Scientist: How does an antibody grip a site where long, positively charged arginines and lysines mingle with oily and aromatic side chains? The target is a YlxR domain-containing protein from Eubacteriales.

Target sequence: MAEKRVPLRMCCVCRRYFPKNELFRVVKTPDGKIFLDDERGKTNGRGAYICKSEQCVAKCAKYKILNRQLGETDEEVYAELKDKI

Starting Fv, numbered sequentially along each chain: VH: DVQLQESGPSLVKPSQTLSLTCSVTGDSNKYTHWSWIRKFPGNRLEYMGYVIPGENTHYNPSLKSRISITRDTSKNQYYLDLNSVTTEDTATYYCANLNDNYWGQGTLVTVSA VL: DIVLTQSPATLSVTPGNSVSLSCRASQSFEGFIHWYQQKSHESPRLLIKYVDERNSGIPSRFRGRGRGTRFRLSINSVETEDFGMYFCQQFYDDLLTFGGGTKLEIK

In silico complex, binder last:
Amino acid sequence: MAEKRVPLRMCCVCRRYFPKNELFRVVKTPDGKIFLDDERGKTNGRGAYICKSEQCVAKCAKYKILNRQLGETDEEVYAELKDKI
Amino acid sequence: DVQLQESGPSLVKPSQTLSLTCSVTGDSNKYTHWSWIRKFPGNRLEYMGYVIPGENTHYNPSLKSRISITRDTSKNQYYLDLNSVTTEDTATYYCANLNDNYWGQGTLVTVSA
Amino acid sequence: DIVLTQSPATLSVTPGNSVSLSCRASQSFEGFIHWYQQKSHESPRLLIKYVDERNSGIPSRFRGRGRGTRFRLSINSVETEDFGMYFCQQFYDDLLTFGGGTKLEIK
Repeated sequence: MAEKRVPLRMCCVCRRYFPKNELFRVVKTPDGKIFLDDERGKTNGRGAYICKSEQCVAKCAKYKILNRQLGETDEEVYAELKDKI
Repeated sequence: DVQLQESGPSLVKPSQTLSLTCSVTGDSNKYTHWSWIRKFPGNRLEYMGYVIPGENTHYNPSLKSRISITRDTSKNQYYLDLNSVTTEDTATYYCANLNDNYWGQGTLVTVSA
Repeated sequence: DIVLTQSPATLSVTPGNSVSLSCRASQSFEGFIHWYQQKSHESPRLLIKYVDERNSGIPSRFRGRGRGTRFRLSINSVETEDFGMYFCQQFYDDLLTFGGGTKLEIK
């Protein structure tokens, strides 16, 4: 009957809510490094979330959404997202 | 395959609470948000707010003191309560899922003495 | 806090001519502009999503463009079924907002 509450986060592209574990997390650490977080998603820093869909990953890269959300983001990060789809 | 239908009174008196129900049928994404939008007689659209699973709500600041959006997942229904209405709240009210582009047919609510 | 200002409020056009409808955001934002059409007694119809992508079934005469704070909807060779209201819409910072609308009417 009762379902465990799963933390929800909003995809920065489609603006839909997903359980946190169904999203990619890109993190900006306090020292300013920006990279794709690991599967645990607990690296200290500010996160931006993207749902695991080809459409959202492609739009994220096309419009450089992470640059606006987190700051200057290497193309390698966008490429890594595409690779993991 | 998803359908939304608004229901509730078509006439409400000033100072009362406007209460509407959105009934959802068909297979829907349980993590999407469900919205209320209204169209005024001058054809202006106003986004009123939404609710998501876990009862997180987001309201248009112009309405935040008067609006409540709630859900009953067992009935697959979403509710709008708008308190202290005036004649300026006369509008056609829509429930919608804008992520998946589903809209109800709309229901006209007139606020009149 | 994003306000969308649409202009003009009313646009009169002879069918066959082309038009461009404007939507200006009050500031730059990381979200997207979407466009809706609404005819009398109908629910809004999604035309353009994500600035420039036509929704399924939308004729190619509808085109979206824009970046920064300035966005446009173009309709090439307006047809009689195109008359009605047009709204831009954005979703940013947990809020959805609509522009004030442009009424497209026959000249």

Colleague: It has to pair charges and cover nonpolar surface at once. All the structures and binding outcomes here come from computation, not measurement.

Scientist: The first round combines VH Y31I and VL F29M. VH Tyr31 rests on target Leu8 and Pro19, while VL Phe29 grazes target Arg68. Plainly, does this help or harm predicted binding?

Colleague: Neither, really, so the starting design stays the parent sequence. Neither new residue keeps a steady contact, but VL Glu30 gains a salt bridge to target Arg68. Gains elsewhere may offset the lost packing.

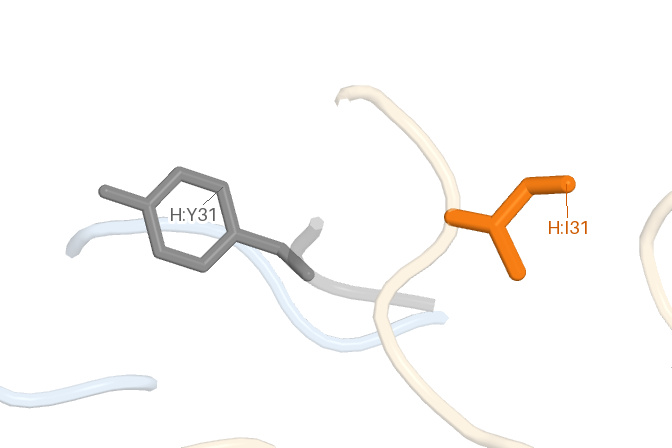
VH Y31I, with the old binder laid onto the new pose and no target residue near enough to draw; close-ups show old side chains gray, new ones orange and target residues blue. Throughout, dashed lines are the polar contacts of just the one model drawn; only those that persist from model to model count as bonds in the text.

Scientist: Next come VH G54K and VL F32Y. The glycine's backbone hydrogen-bonds to target Arg5, and the phenylalanine lies against target Val13, Tyr63 and Ile65. Does predicted binding weaken or strengthen?

Colleague: It weakens sharply, with no reliable pose to show new contacts. Lysine may be repelled by that arginine, or tyrosine's hydroxyl may fit the oily patch poorly.

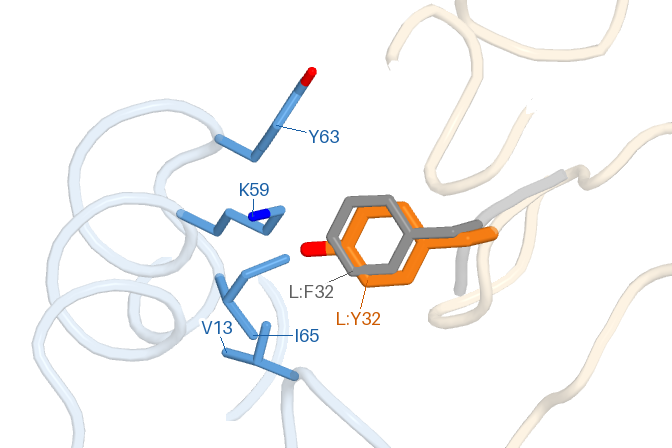
VL F32Y on the parent's pose, with target Val13, Lys59, Tyr63 and Ile65.

Scientist: Suppose the parent sequence acquires VH G54K with VH I52V, where the isoleucine leans on target Tyr17. Which way would binding move?

Colleague: Far downward, in the prediction, and the placement becomes uncertain. Valine offers that ring less surface, though the lysine could equally be responsible.

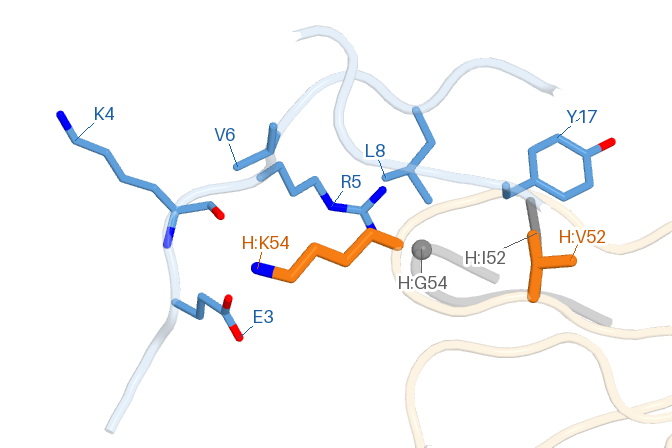
VH I52V and G54K on the parent's pose, with target residues including Arg5 and Tyr17.

Scientist: Is binding worse or better with VL F32K and VL D93S? That replaces the ring on target Val13, Tyr63 and Ile65, and an aspartate brushing target Arg15.

Colleague: Much worse, as modelled, with no convincing arrangement. A charge probably suits that nonpolar patch badly, and both changes make the binder more positive against a basic site.

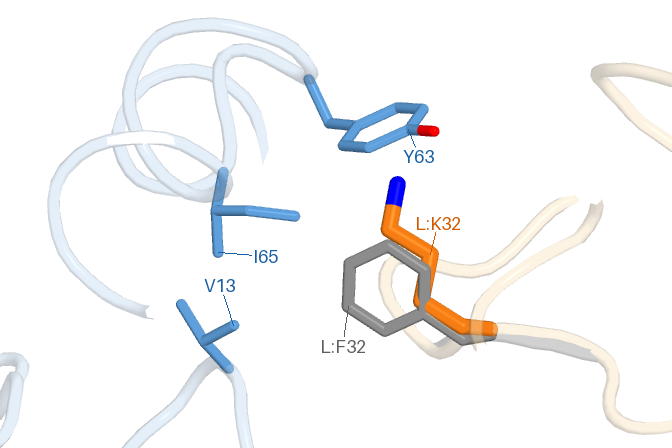
VL F32K on the parent's pose, with target Val13, Tyr63 and Ile65.

Scientist: Take VL F32N at that same patch, with VH Y31R replacing the ring on target Leu8 and Pro19. Help or harm?

Colleague: Great harm is predicted, and no pose is trustworthy. Polar groups replace aromatic packing on both chains, which could be too much to lose together.

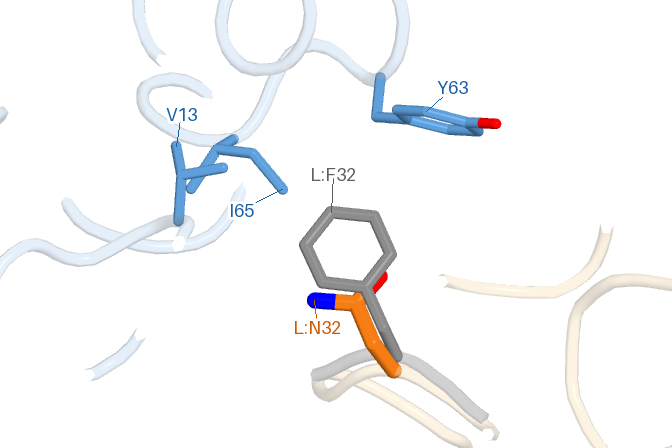
VL F32N on the parent's pose, with target Val13, Tyr63 and Ile65.

Scientist: VH Tyr50 both touches and hydrogen-bonds to target Tyr17. Does VH Y50F, with VH G54P at the Arg5 contact, weaken or strengthen binding?

Colleague: It weakens the computed binding greatly, leaving the geometry unresolved. Phenylalanine lacks the hydrogen-bonding hydroxyl, and proline restricts a backbone that glycine leaves flexible. Either might matter.

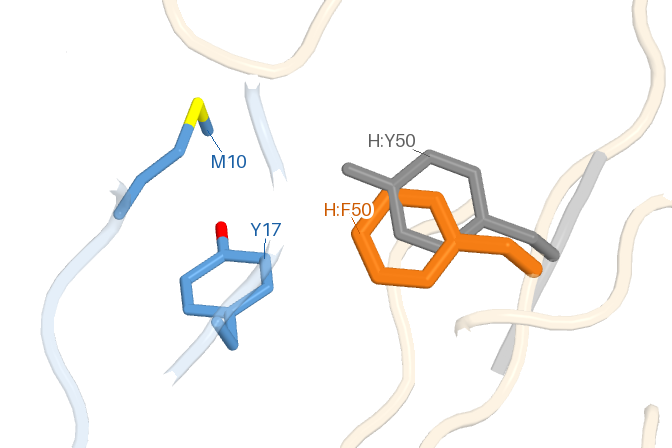
VH Y50F, with target Met10 and Tyr17.

Scientist: If VH Y50F comes instead with VL D93R, replacing the aspartate that skims target Arg15, where would binding go?

Colleague: Steeply down, the prediction says, with no dependable pose. The missing hydroxyl is again a suspect, but so is putting arginine near arginine.

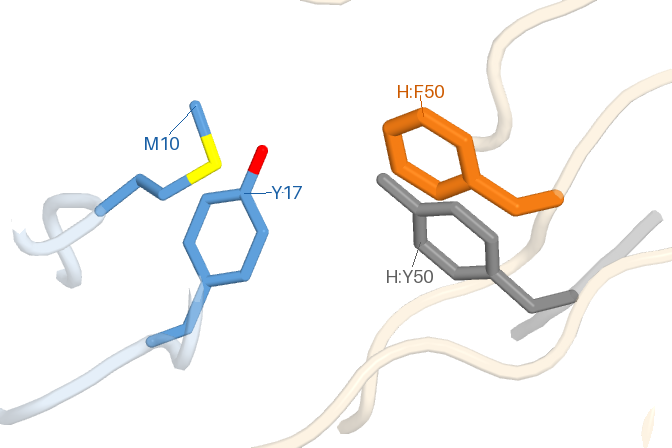
VH Y50F in this pairing, with target Met10 and Tyr17.

Scientist: VH Asp100 forms a salt bridge with target Arg16. Are things worse or better with VH D100T, plus VH Y31F beside target Leu8 and Pro19?

Colleague: Predicted binding is far worse, and the complex is poorly defined. Phenylalanine keeps a ring, whereas threonine cannot make a salt bridge, so I suspect the lost charge.

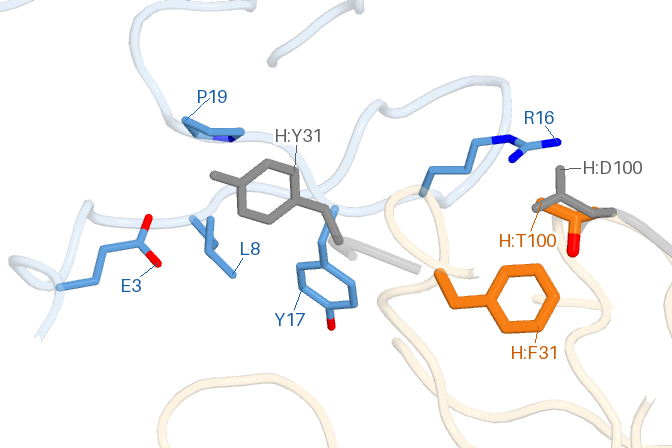
VH Y31F and D100T on the parent's pose, with target residues including Leu8, Arg16 and Pro19.

Scientist: Do VH Y31R and VH G54K together help or harm, given the parent's contacts there with target Leu8, Pro19 and Arg5?

Colleague: They harm modelled binding badly, and no clear pose emerges. Adding positive charges opposite an already basic surface plausibly causes repulsion.

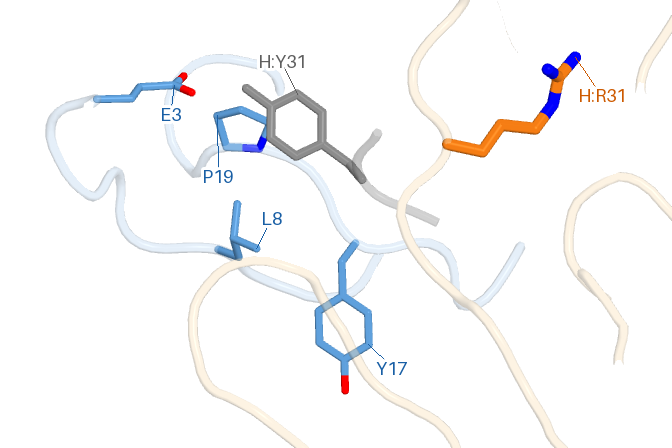
VH Y31R on the parent's pose, with target Glu3, Leu8, Tyr17 and Pro19.

Scientist: VL Asp52 hydrogen-bonds to target Tyr63. Does VL D52N, with VH G54S next to target Arg5, weaken or strengthen the interaction?

Colleague: A large weakening is predicted, with the orientation in doubt. Serine is small and neutral, so that loop may need glycine's conformational freedom. Alternatively, losing the VL aspartate's charge could be costly.

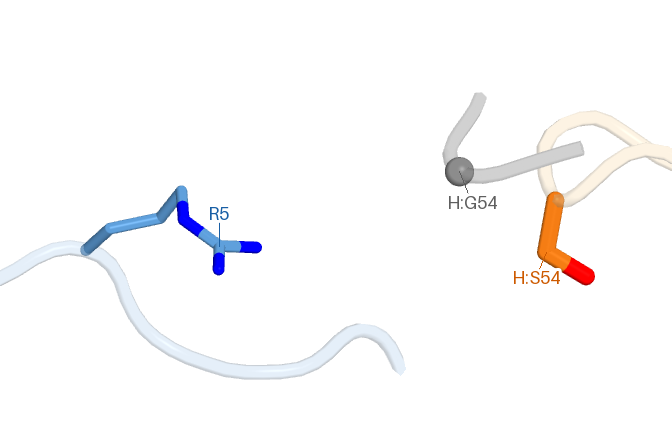
VH G54S, with target Arg5.

Scientist: Imagine VH G54K at that Arg5 contact with VH E55D, where the glutamate has no lasting contact. Which direction then?

Colleague: Far downward by prediction, without a credible pose. The acidic swap is mild, which points toward losing the glycine, though no variant tests that alone.

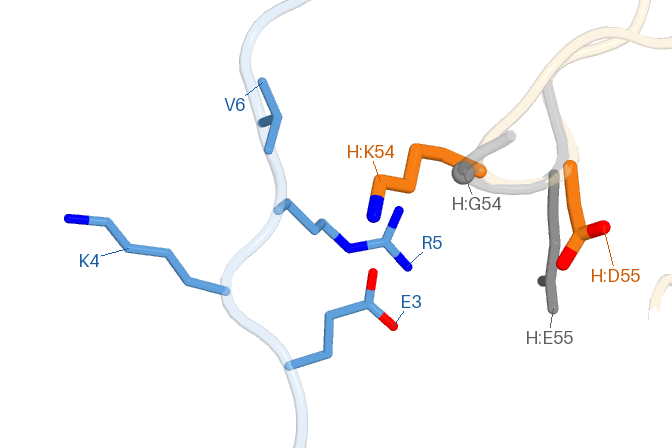
VH G54K and E55D, with target Glu3, Lys4, Arg5 and Val6.

Scientist: VL Glu53 makes a salt bridge with target Lys59, and VL Asp94 lightly touches target Met10, Arg15 and Tyr17. Worse or better with VL E53T and D94Y?

Colleague: Much worse, computationally, and the contacts cannot be read reliably. Both changes remove negative charge that probably complements this site.

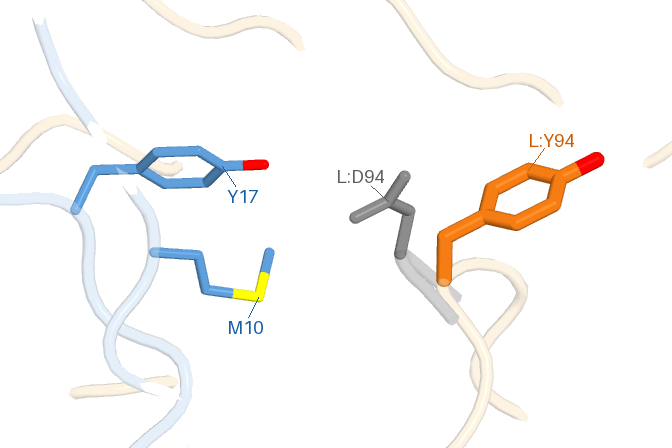
VL D94Y, with target Met10 and Tyr17.

Scientist: What about VL E53W at the Lys59 bridge, with VH Y31Q by target Leu8 and Pro19? Does that help or harm?

Colleague: It harms predicted binding severely, leaving no settled placement. Bulky tryptophan cannot replace the charge pairing, which may be the problem, although glutamine also gives up a ring.

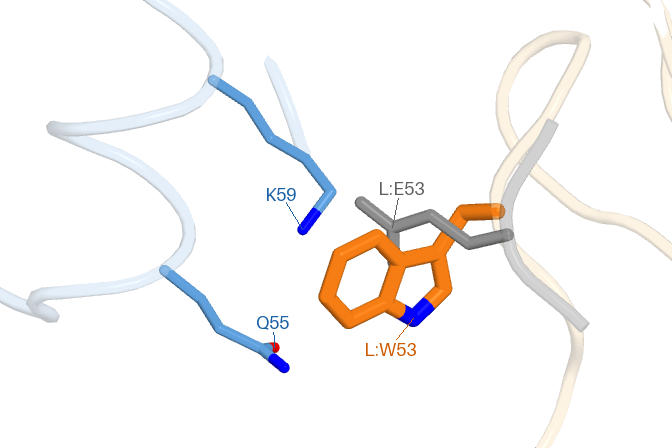
VL E53W on the parent's pose, with target Gln55 and Lys59.

Scientist: VH D100Y replaces target Arg16's partner, and VL F32M replaces the ring on target Val13, Tyr63 and Ile65. Weaker or stronger?

Colleague: Far weaker in the model, with no firm pose. The salt bridge is impossible again, and methionine, though oily, may lack the flat shape that patch prefers.

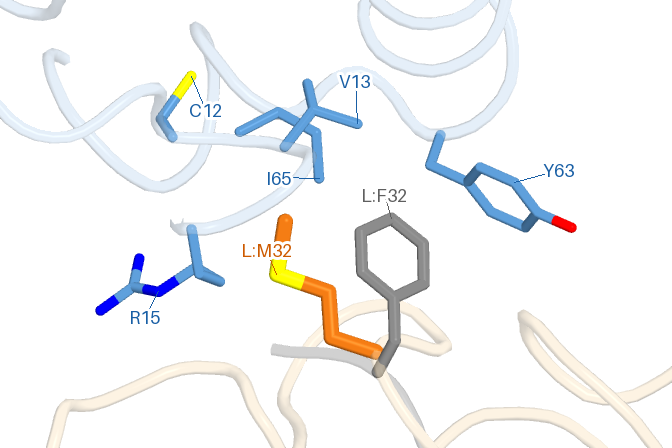
VL F32M on the parent's pose, with target residues including Val13, Tyr63 and Ile65.

Scientist: VH His33 and VL Tyr92 each only graze target Arg15. If the parent sequence acquires VH H33Q and VL Y92L, which way would binding move?

Colleague: Strongly upward, as predicted, and this becomes the parent sequence. VH Gln33 settles against target Tyr17, and VL Leu92 against target Arg68. VL Phe91 gains a backbone hydrogen bond to target Arg15, while VL Glu30 shifts from target Arg68 to Tyr63. Replacing the rings may let the loops seat better, but the credit belongs to the pair.

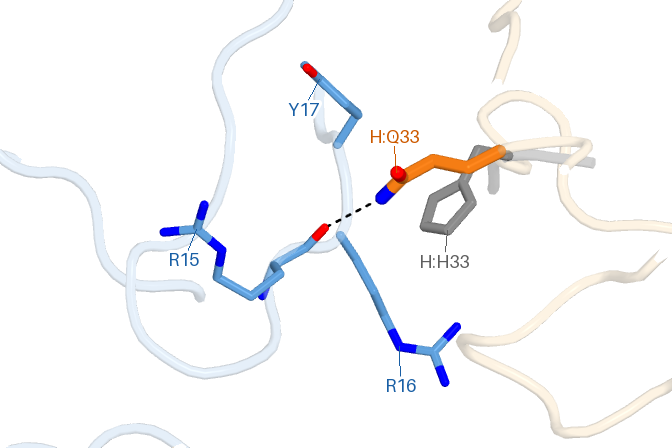
VH H33Q, with target Arg15, Arg16 and Tyr17.

Scientist: In this parent, VH Asn56 has no steady contact, and VL Asp93 has a backbone hydrogen bond to target Arg15. Worse or better with VH N56I and VL D93E?

Colleague: Better, the prediction says, so both carry forward. VH Ile56 still makes no steady contact, and VL Glu93 only brushes target Arg15. The negative charge survives, but the contacts don't explain the gain.

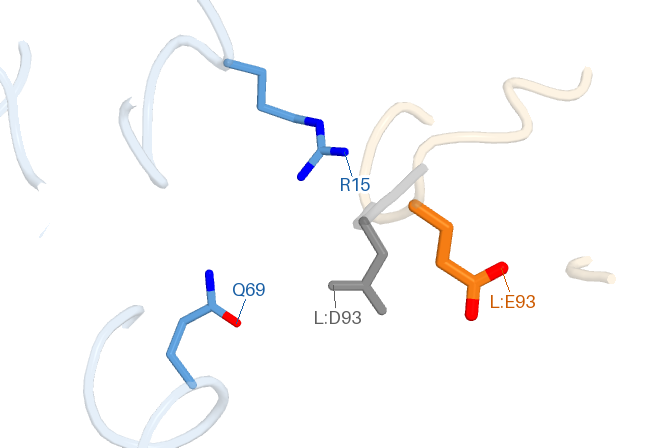
VL D93E, with target Arg15 and Gln69.

Scientist: Which design is best overall?

Colleague: The one carrying VH H33Q and N56I with VL Y92L and D93E. Its predicted binding is far better than the start's, with a confidently modelled interface.

Final sequence: VH: DVQLQESGPSLVKPSQTLSLTCSVTGDSNKYTQWSWIRKFPGNRLEYMGYVIPGEITHYNPSLKSRISITRDTSKNQYYLDLNSVTTEDTATYYCANLNDNYWGQGTLVTVSA VL: DIVLTQSPATLSVTPGNSVSLSCRASQSFEGFIHWYQQKSHESPRLLIKYVDERNSGIPSRFRGRGRGTRFRLSINSVETEDFGMYFCQQFLEDLLTFGGGTKLEIK

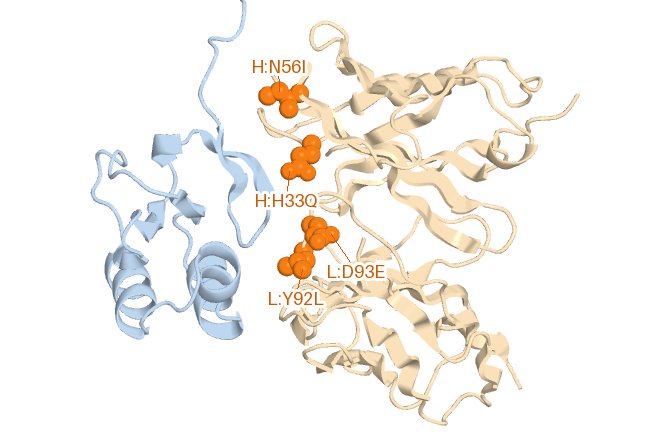
The final complex, with the target pale blue, the binder pale orange and changed side chains as orange spheres.

Scientist: So what does this target want?

Colleague: The predictions favor acids facing its basic residues: VH Asp100 at target Arg16, and VL Asp52, Glu53 and Asp94 at target Lys62, Lys59 and Arg15 respectively.

They favor close packing around target Tyr17, from VH Tyr31, Gln33, Ile52 and Tyr50, whose hydroxyl can also hydrogen-bond to it. VH Gln33 additionally bonds to the backbone of target Arg15. On VL, aromatic side chains carry much of the packing: Phe32 on target Ile65, Tyr50 on target Val13 and Lys59, and Phe91 on target Arg15. Aliphatic VL Leu92 lies against target Arg68.

The predictions argue against adding positive charge, removing the bridging acids, or replacing VH Gly54, VH Tyr50 or VL Phe32. Every round changes residues in pairs, so these preferences for individual positions remain inferences.